Mutating a minibinder against a LuxR family protein

The target is a regulatory LuxR family protein from Dinghuibacter silviterrae.

Target sequence: MPMPYDVDTPYVRYTIHEHAILEASYKEDVLFITKEMAREIVAKRLALQKGQSYRLLMHAENRIHMSPAARNYFTGPEGNKGIAAVAILYDNWTQNMVTRFILLIKKPDFPMETFRDSRKAKNWLLKQDLRGIAPIIRINPAITKYGLSEKDIEIMRCMAQGLNSKEIGEELDCSPRTVEFLKNELYGKLSAVNGCALIQRANDLDLIGKNAY

Starting binder: PPDPKLMSIKELKKSIIIHSIESIKLAIKAYKVAKAGDDPERYEELINELIDNLIYISDMINELEKKQ

Structure prediction before any mutation:
Amino acid sequence: MPMPYDVDTPYVRYTIHEHAILEASYKEDVLFITKEMAREIVAKRLALQKGQSYRLLMHAENRIHMSPAARNYFTGPEGNKGIAAVAILYDNWTQNMVTRFILLIKKPDFPMETFRDSRKAKNWLLKQDLRGIAPIIRINPAITKYGLSEKDIEIMRCMAQGLNSKEIGEELDCSPRTVEFLKNELYGKLSAVNGCALIQRANDLDLIGKNAY
Amino acid sequence: PPDPKLMSIKELKKSIIIHSIESIKLAIKAYKVAKAGDDPERYEELINELIDNLIYISDMINELEKKQ
Repeated sequence: MPMPYDVDTPYVRYTIHEHAILEASYKEDVLFITKEMAREIVAKRLALQKGQSYRLLMHAENRIHMSPAARNYFTGPEGNKGIAAVAILYDNWTQNMVTRFILLIKKPDFPMETFRDSRKAKNWLLKQDLRGIAPIIRINPAITKYGLSEKDIEIMRCMAQGLNSKEIGEELDCSPRTVEFLKNELYGKLSAVNGCALIQRANDLDLIGKNAY
Repeated sequence: PPDPKLMSIKELKKSIIIHSIESIKLAIKAYKVAKAGDDPERYEELINELIDNLIYISDMINELEKKQ
């Protein structure tokens, strides 16, 4: 998709720019933000990000108010998930002063700054590393479809390496009997008649190897 | 609190002063609670009240600038 491009969500309009800059504006009908709205805003933002970390350019609107709970959510770790830095773009001095006070008191654990000039805000954002979140792990659909646990994936990886149940037990800190039980459960989950069939099925579903989750 | 858009210039100026004084009182209360160190929920309540009051002052100043 060519950049920049726009994405519309229930409360926020985003423009996605090169260099992982996410520009955000509230829609005109948003006047008051509750904590539940803040949760939905963040959830939709994370879905749009598709596991990639972004730098956020947020257009501040003095017509919009929010509850203390929503304000706390946005300045806390859950509200900034997937965001390496936030630049807040304001259009008047009093809005800037109140925002600066909030940042001083709430002391978020990540870079947040206020700007009047969009160019300066974007330049500042470009200097911020895209560190700060673990890669959002893309969940392989087969995991959900077949009800696979983390331990199921680890067992299949060990089997693909040629480990027997005793060796797998040593790797996973459980008894060989427990490993055999889990293998039998796994045969059922993936409809495999033996270990070779299980590993072939796991390969076909991209459940083992460097891209597996 | 009254909508700043519905306030006269005289009302805006008076209310800005009143709420500025209230903000100072809230800040002093929050400082005392923080110094005592035994009631983080009360501290958070006072800080949120202070923030809301400062936002209201900001809205009134912006409206006053429009009307002048």

Every structure and binding outcome here is computed by a model, not measured.

Round 1 makes N48D, L54M, I55S and Q68L in the starting binder. According to the structural model, they decrease binding to the target. In the binder's second helix, N48 originally rests against target P68 and L54 against target F101, while I55 only grazes target H65, R71 and V98. The binder's terminal Q68 has no lasting contact. The variant cannot be placed reliably on the target, so no single mutation can be blamed, and all four are dropped.

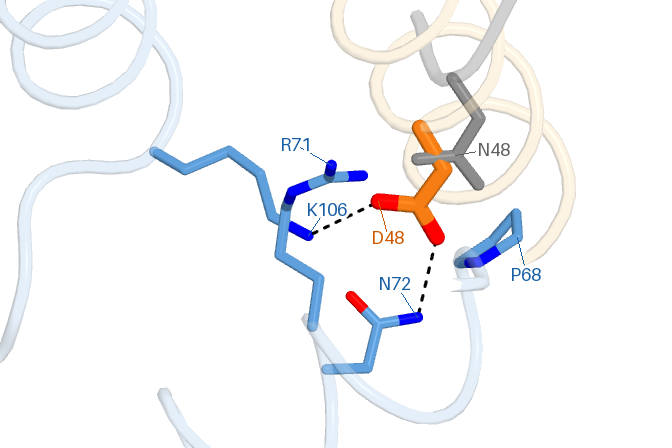
N48D is shown with target P68, R71, N72 and K106, with the old side chain in gray, the new one in orange and target residues in blue. Throughout, dashed lines are the polar contacts of just the one model drawn; the discussion ignores those that don't recur across predictions.

Round 2 tries E44Y, I47A, L50K and I55V. Under these mutations, predicted affinity goes down. Binder E44 forms a salt bridge with target K106 and a hydrogen bond with target N72, while binder I47 and L50 lie against target I105 and F101. The variant's binding position is uncertain, but removing an acid, shrinking two hydrophobic side chains and putting a charge beside an aromatic ring could each be costly. The starting design stays.

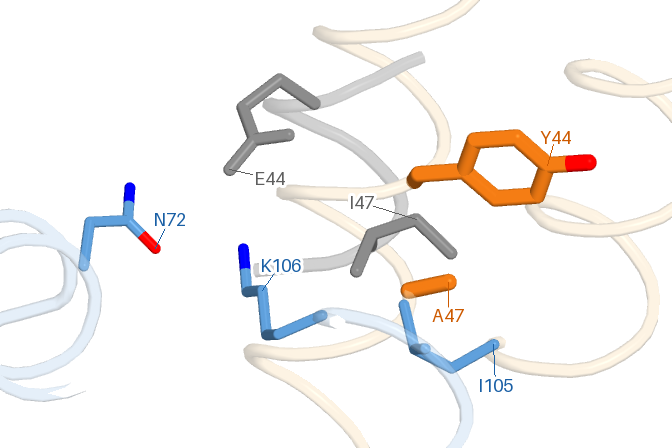
E44Y and I47A are laid onto the earlier design's pose, with target N72, I105 and K106.

Round 3 combines S15A, S20A and A36S in the first helix with P40K in the second. Here is what they do in the model: they lower affinity. None of the original residues touches the target consistently, and the variant has no dependable placement. The contacts do not explain the loss, and the set is discarded.

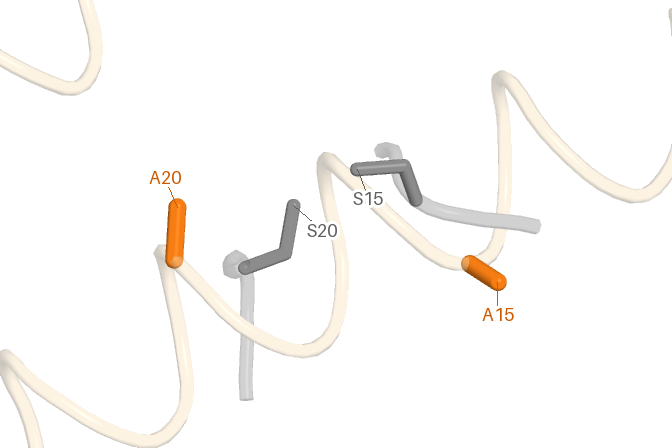
S15A and S20A are laid onto the earlier design's pose, with no target residue close enough to draw.

Round 4 pairs E44T with S58M. The model says they weaken the interface, leaving the binding position unclear. Threonine lacks the charge and reach that binder E44 offers target K106. Binder S58 sits against target T94 and hydrogen bonds to it, using a hydroxyl that the bulkier methionine lacks. Either loss could matter, and neither mutation is kept.

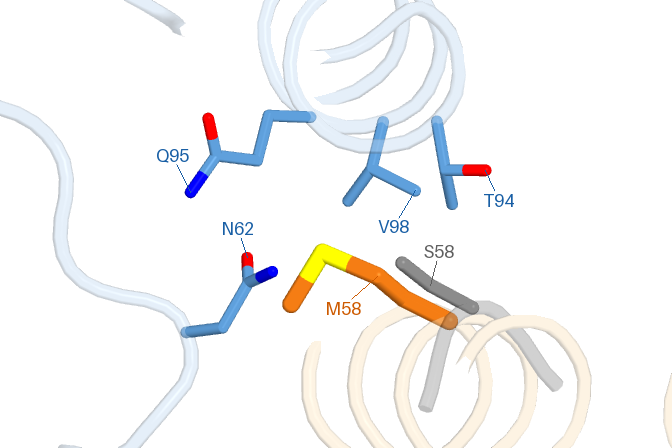
S58M is shown with the target's N62, T94, Q95 and V98.

Round 5 brings L50I, I51F, D59A and N62D. If these are made, binding is predicted to be poorer. Binder L50 and I51 share target F101, and I51 also meets target R71 and I102, so new shapes here may fit badly. Binder D59 and N62 hydrogen bond to target H65 and T94, respectively. Alanine cannot supply the first bond, and aspartate changes the chemistry of the second. With no trustworthy complex, these remain possibilities, and the starting design stands.

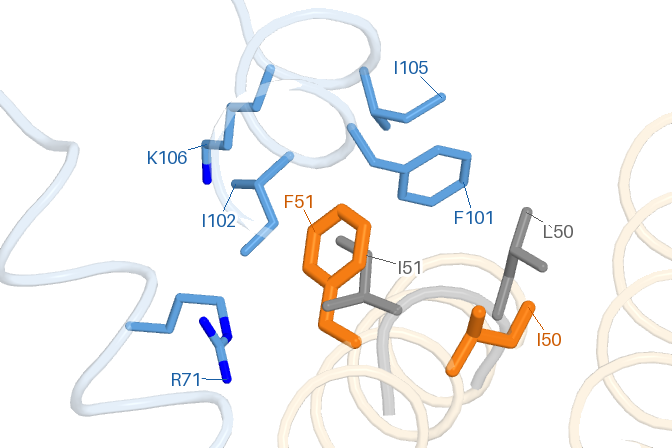
I51F and L50I are shown with target R71, F101, I102, I105 and K106.

Round 6 tests N48F and D59H. In this variant, predicted recognition of the target is poorer. Phenylalanine might cover target P68, but it also brings a large nonpolar ring near the charged target R71 and K106. Histidine replaces the acid that bonds to target H65. The model settles on no clear arrangement that could separate these effects, and both are dropped.

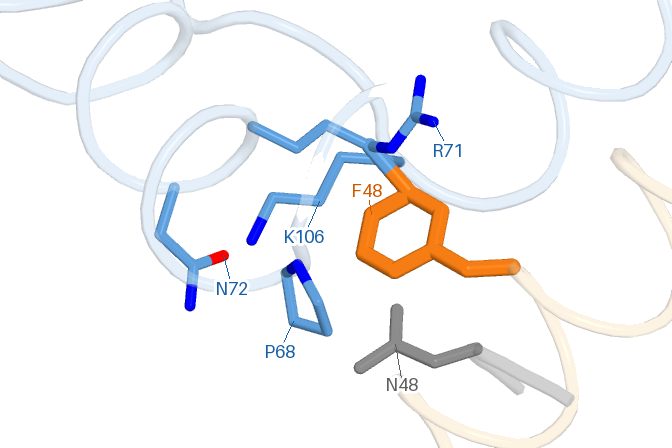
N48F is shown with target P68, R71, N72 and K106.

Round 7 makes L54M and I55W. According to the structural model, they increase binding. Binder M54 keeps the contact with target F101 and adds target V98. Where I55 only brushed the surface, W55 lies against target R63, Q95, V98 and I102. A flexible methionine and a broad indole ring plausibly fill space that was underused, though their contributions cannot be separated. The variant becomes the best design so far.

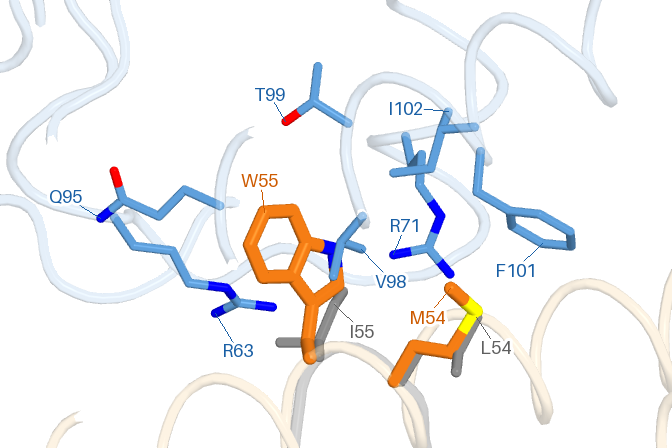
I55W and L54M are shown with target R63, R71, Q95, V98, T99, F101 and I102.

Round 8 adds K32R, D38K, N48D and N62F. Under these mutations, computed affinity goes up. In the preceding design, binder N48 touches target P68 and hydrogen bonds to target K106. D48 keeps the P68 contact, forms salt bridges with target R71 and K106, and hydrogen bonds to target N72. An acid is a natural partner for those two positive charges.

Binder F62 gives up asparagine's hydrogen bond to target T94 and leans on target R63, as aromatic rings often do with arginine. Nearby, binder S58 gains backbone and side-chain hydrogen bonds to that arginine, and binder W55 trades it for target Y90. Binder positions 32 and 38 stay off the interface. All four mutations are carried forward and share the credit. Both N48D and L54M were in the losing set of round 1, so a rejected combination need not rule out its members.

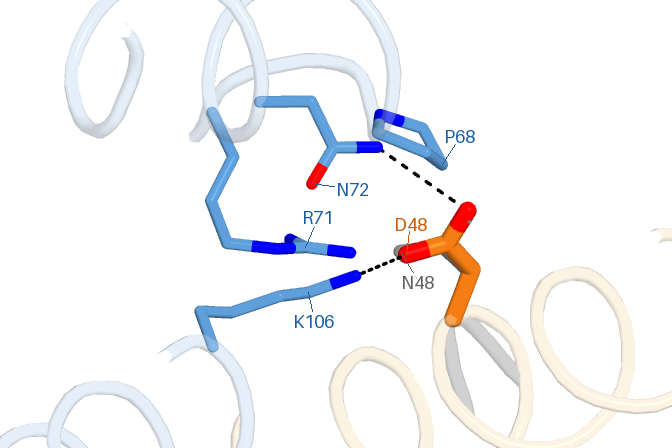
N48D is shown with target P68, R71, N72 and K106.

Round 9 tries K67R alone, near the end of the second helix. Here is what it does to the modelled binder: it lowers affinity. Both side chains are positive and neither holds a contact with the target, so the interface offers no explanation. The binder keeps K67.

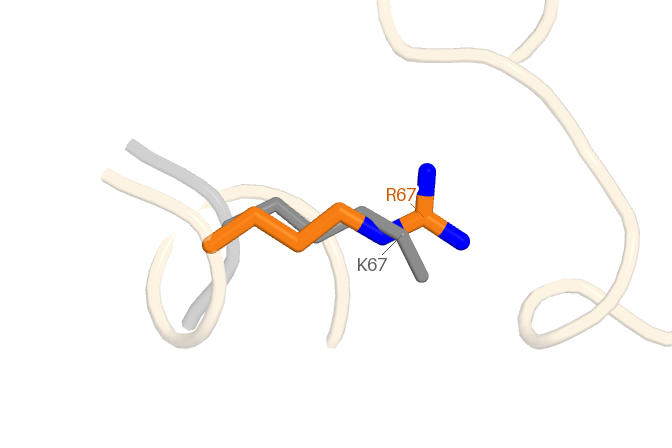
K67R is shown, with no target residue near enough to draw.

Round 10 introduces Y31F and A34L in the first helix. The model says they strengthen the interface. Neither position engages the target before or after. The more hydrophobic side chains might improve packing within the binder, but the contacts cannot confirm this. Both join the best design so far.

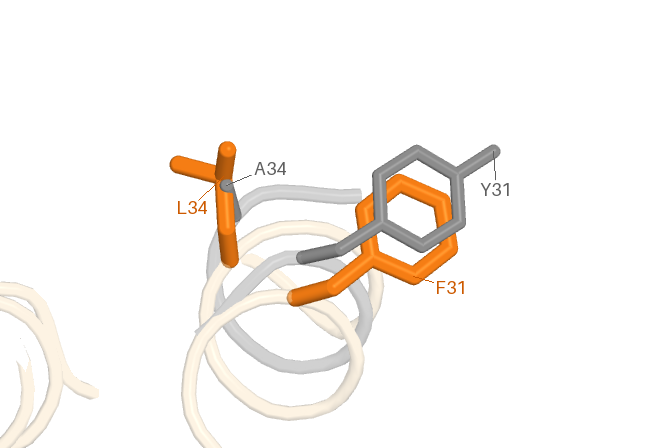
Y31F and A34L are shown, with no target residue within drawing range.

Round 11 tests I47M and F62M. If they are made, binding is expected to be much poorer. Binder M47 keeps target I105 and also reaches target F101, while binder M62 leaves target R63 for target N92 and Q95. Binder S58 loses both hydrogen bonds to target R63, and binder D48 loses a backbone hydrogen bond to target R71. The new packing apparently does not repay these losses. F62 may help hold the arginine in place, although I47M could also be responsible. Both mutations are rejected.

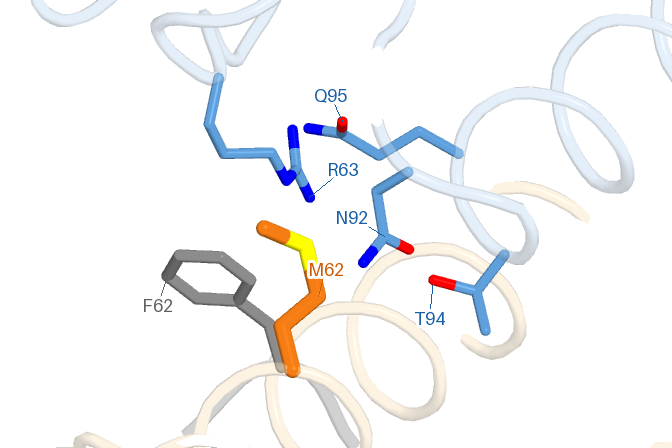
F62M is shown with target R63, N92, T94 and Q95.

Round 12 makes D3N in the binder's opening loop. In this variant, predicted recognition of the target is better. The mutation removes a negative charge, but neither residue makes a persistent target contact, so the gain is unexplained. N3 is carried forward.

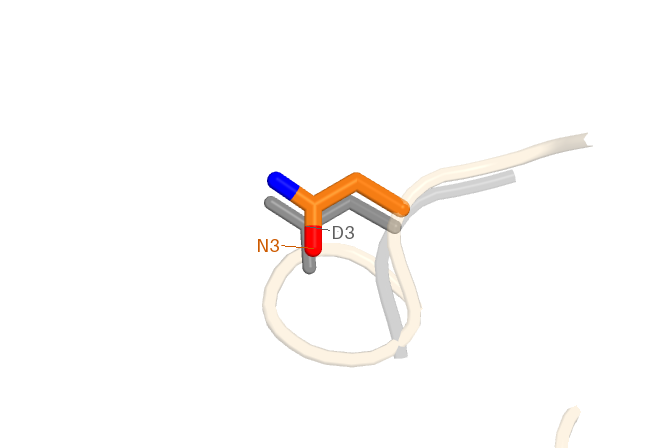
D3N is shown, with no target residue close enough to include.

Round 13 combines L50P and F62L. According to the structural model, they sharply decrease binding, and no reliable complex emerges. Proline lacks a backbone amide hydrogen and may distort the binding helix just where L50 meets target F101. Leucine removes the ring that rests on target R63. Either could be damaging, and both are set aside.

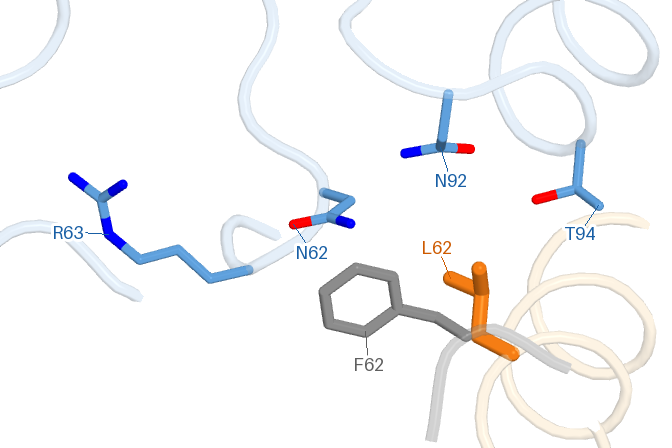
F62L is shown with the target's N62, R63, N92 and T94.

Round 14 pairs M54V with E65Q. Under these mutations, predicted affinity falls steeply, and the binder's placement becomes uncertain. Valine is shorter than methionine and less suited to a helix, so it may fail to span target V98 and F101. Glutamine could still hydrogen bond to target W93, as binder E65 does, but is generally a weaker acceptor. The pair is dropped with the cause unresolved.

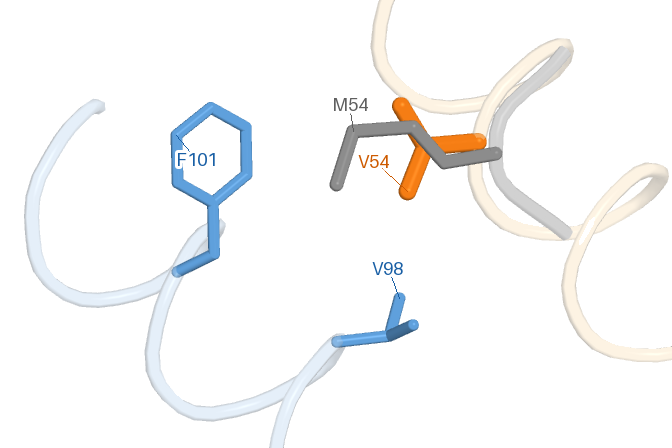
M54V is shown with target V98 and F101.

Round 15 makes D48I alone. Here is its predicted effect: it greatly lowers affinity, leaving no convincing bound position. Isoleucine can form neither aspartate's salt bridges with target R71 and K106 nor its side-chain hydrogen bond to target N72. This single mutation supports the inference that the site prefers a polar, ideally acidic, partner, which also fits the loss with N48F. The binder keeps D48.

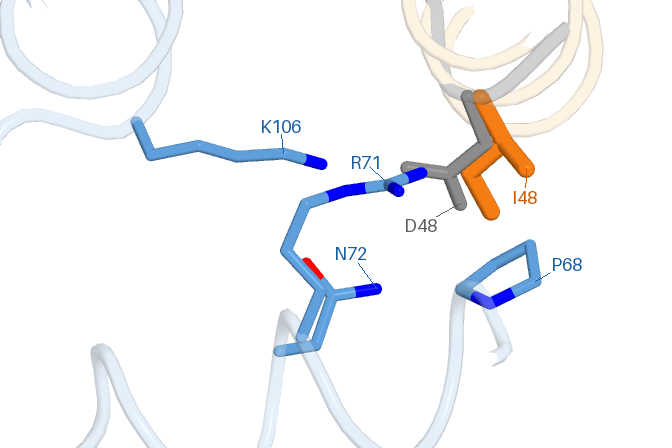
D48I is laid onto the earlier design's pose, with target P68, R71, N72 and K106.

The best design overall comes from round 12 and carries D3N, Y31F, K32R, A34L, D38K, N48D, L54M, I55W and N62F. It is predicted to bind far better than the start, with a confidently modelled interface.

Final binder: PPNPKLMSIKELKKSIIIHSIESIKLAIKAFRVLKAGKDPERYEELIDELIDNMWYISDMIFELEKKQ

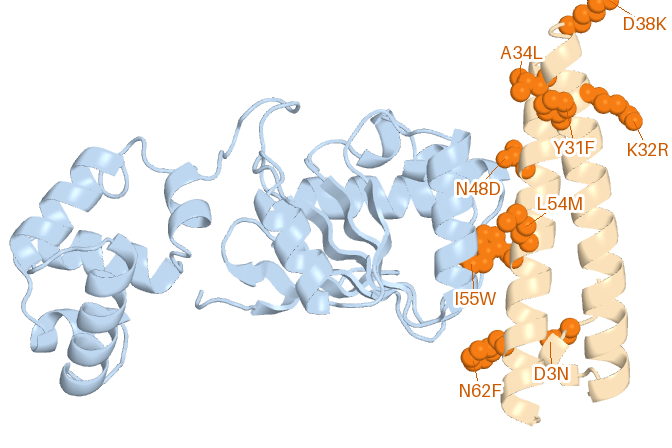
The whole final complex has the target in pale blue, the binder in pale orange and side chains that differ from the start as orange spheres.

The predictions favor a binder that presents one intact helix with three kinds of surface. At one end, the acids E44, D48 and D52 meet the target's positive R71 and K106, with the most direct evidence at position 48. In the middle, hydrophobic I47, L50, I51 and M54 cover target V98, F101, I102 and I105, while the large ring of W55 extends the contact to target Y90 and Q95. At the far end, small polar S58, acidic D59 and aromatic F62 surround target R63. There, binder S58 and I61 also meet target T94, and binder D59 and E65 hydrogen bond to target H65 and W93, respectively.

The predictions argue against a hydrophobic residue at binder position 48. Less directly, since these mutations came in groups, they discourage removing the other acids, shrinking or charging the hydrophobic middle, enlarging S58, replacing F62 with an aliphatic side chain, or putting proline inside the binding helix. Positions away from the target also shift predicted binding in both directions, so even conservative mutations there deserve checking.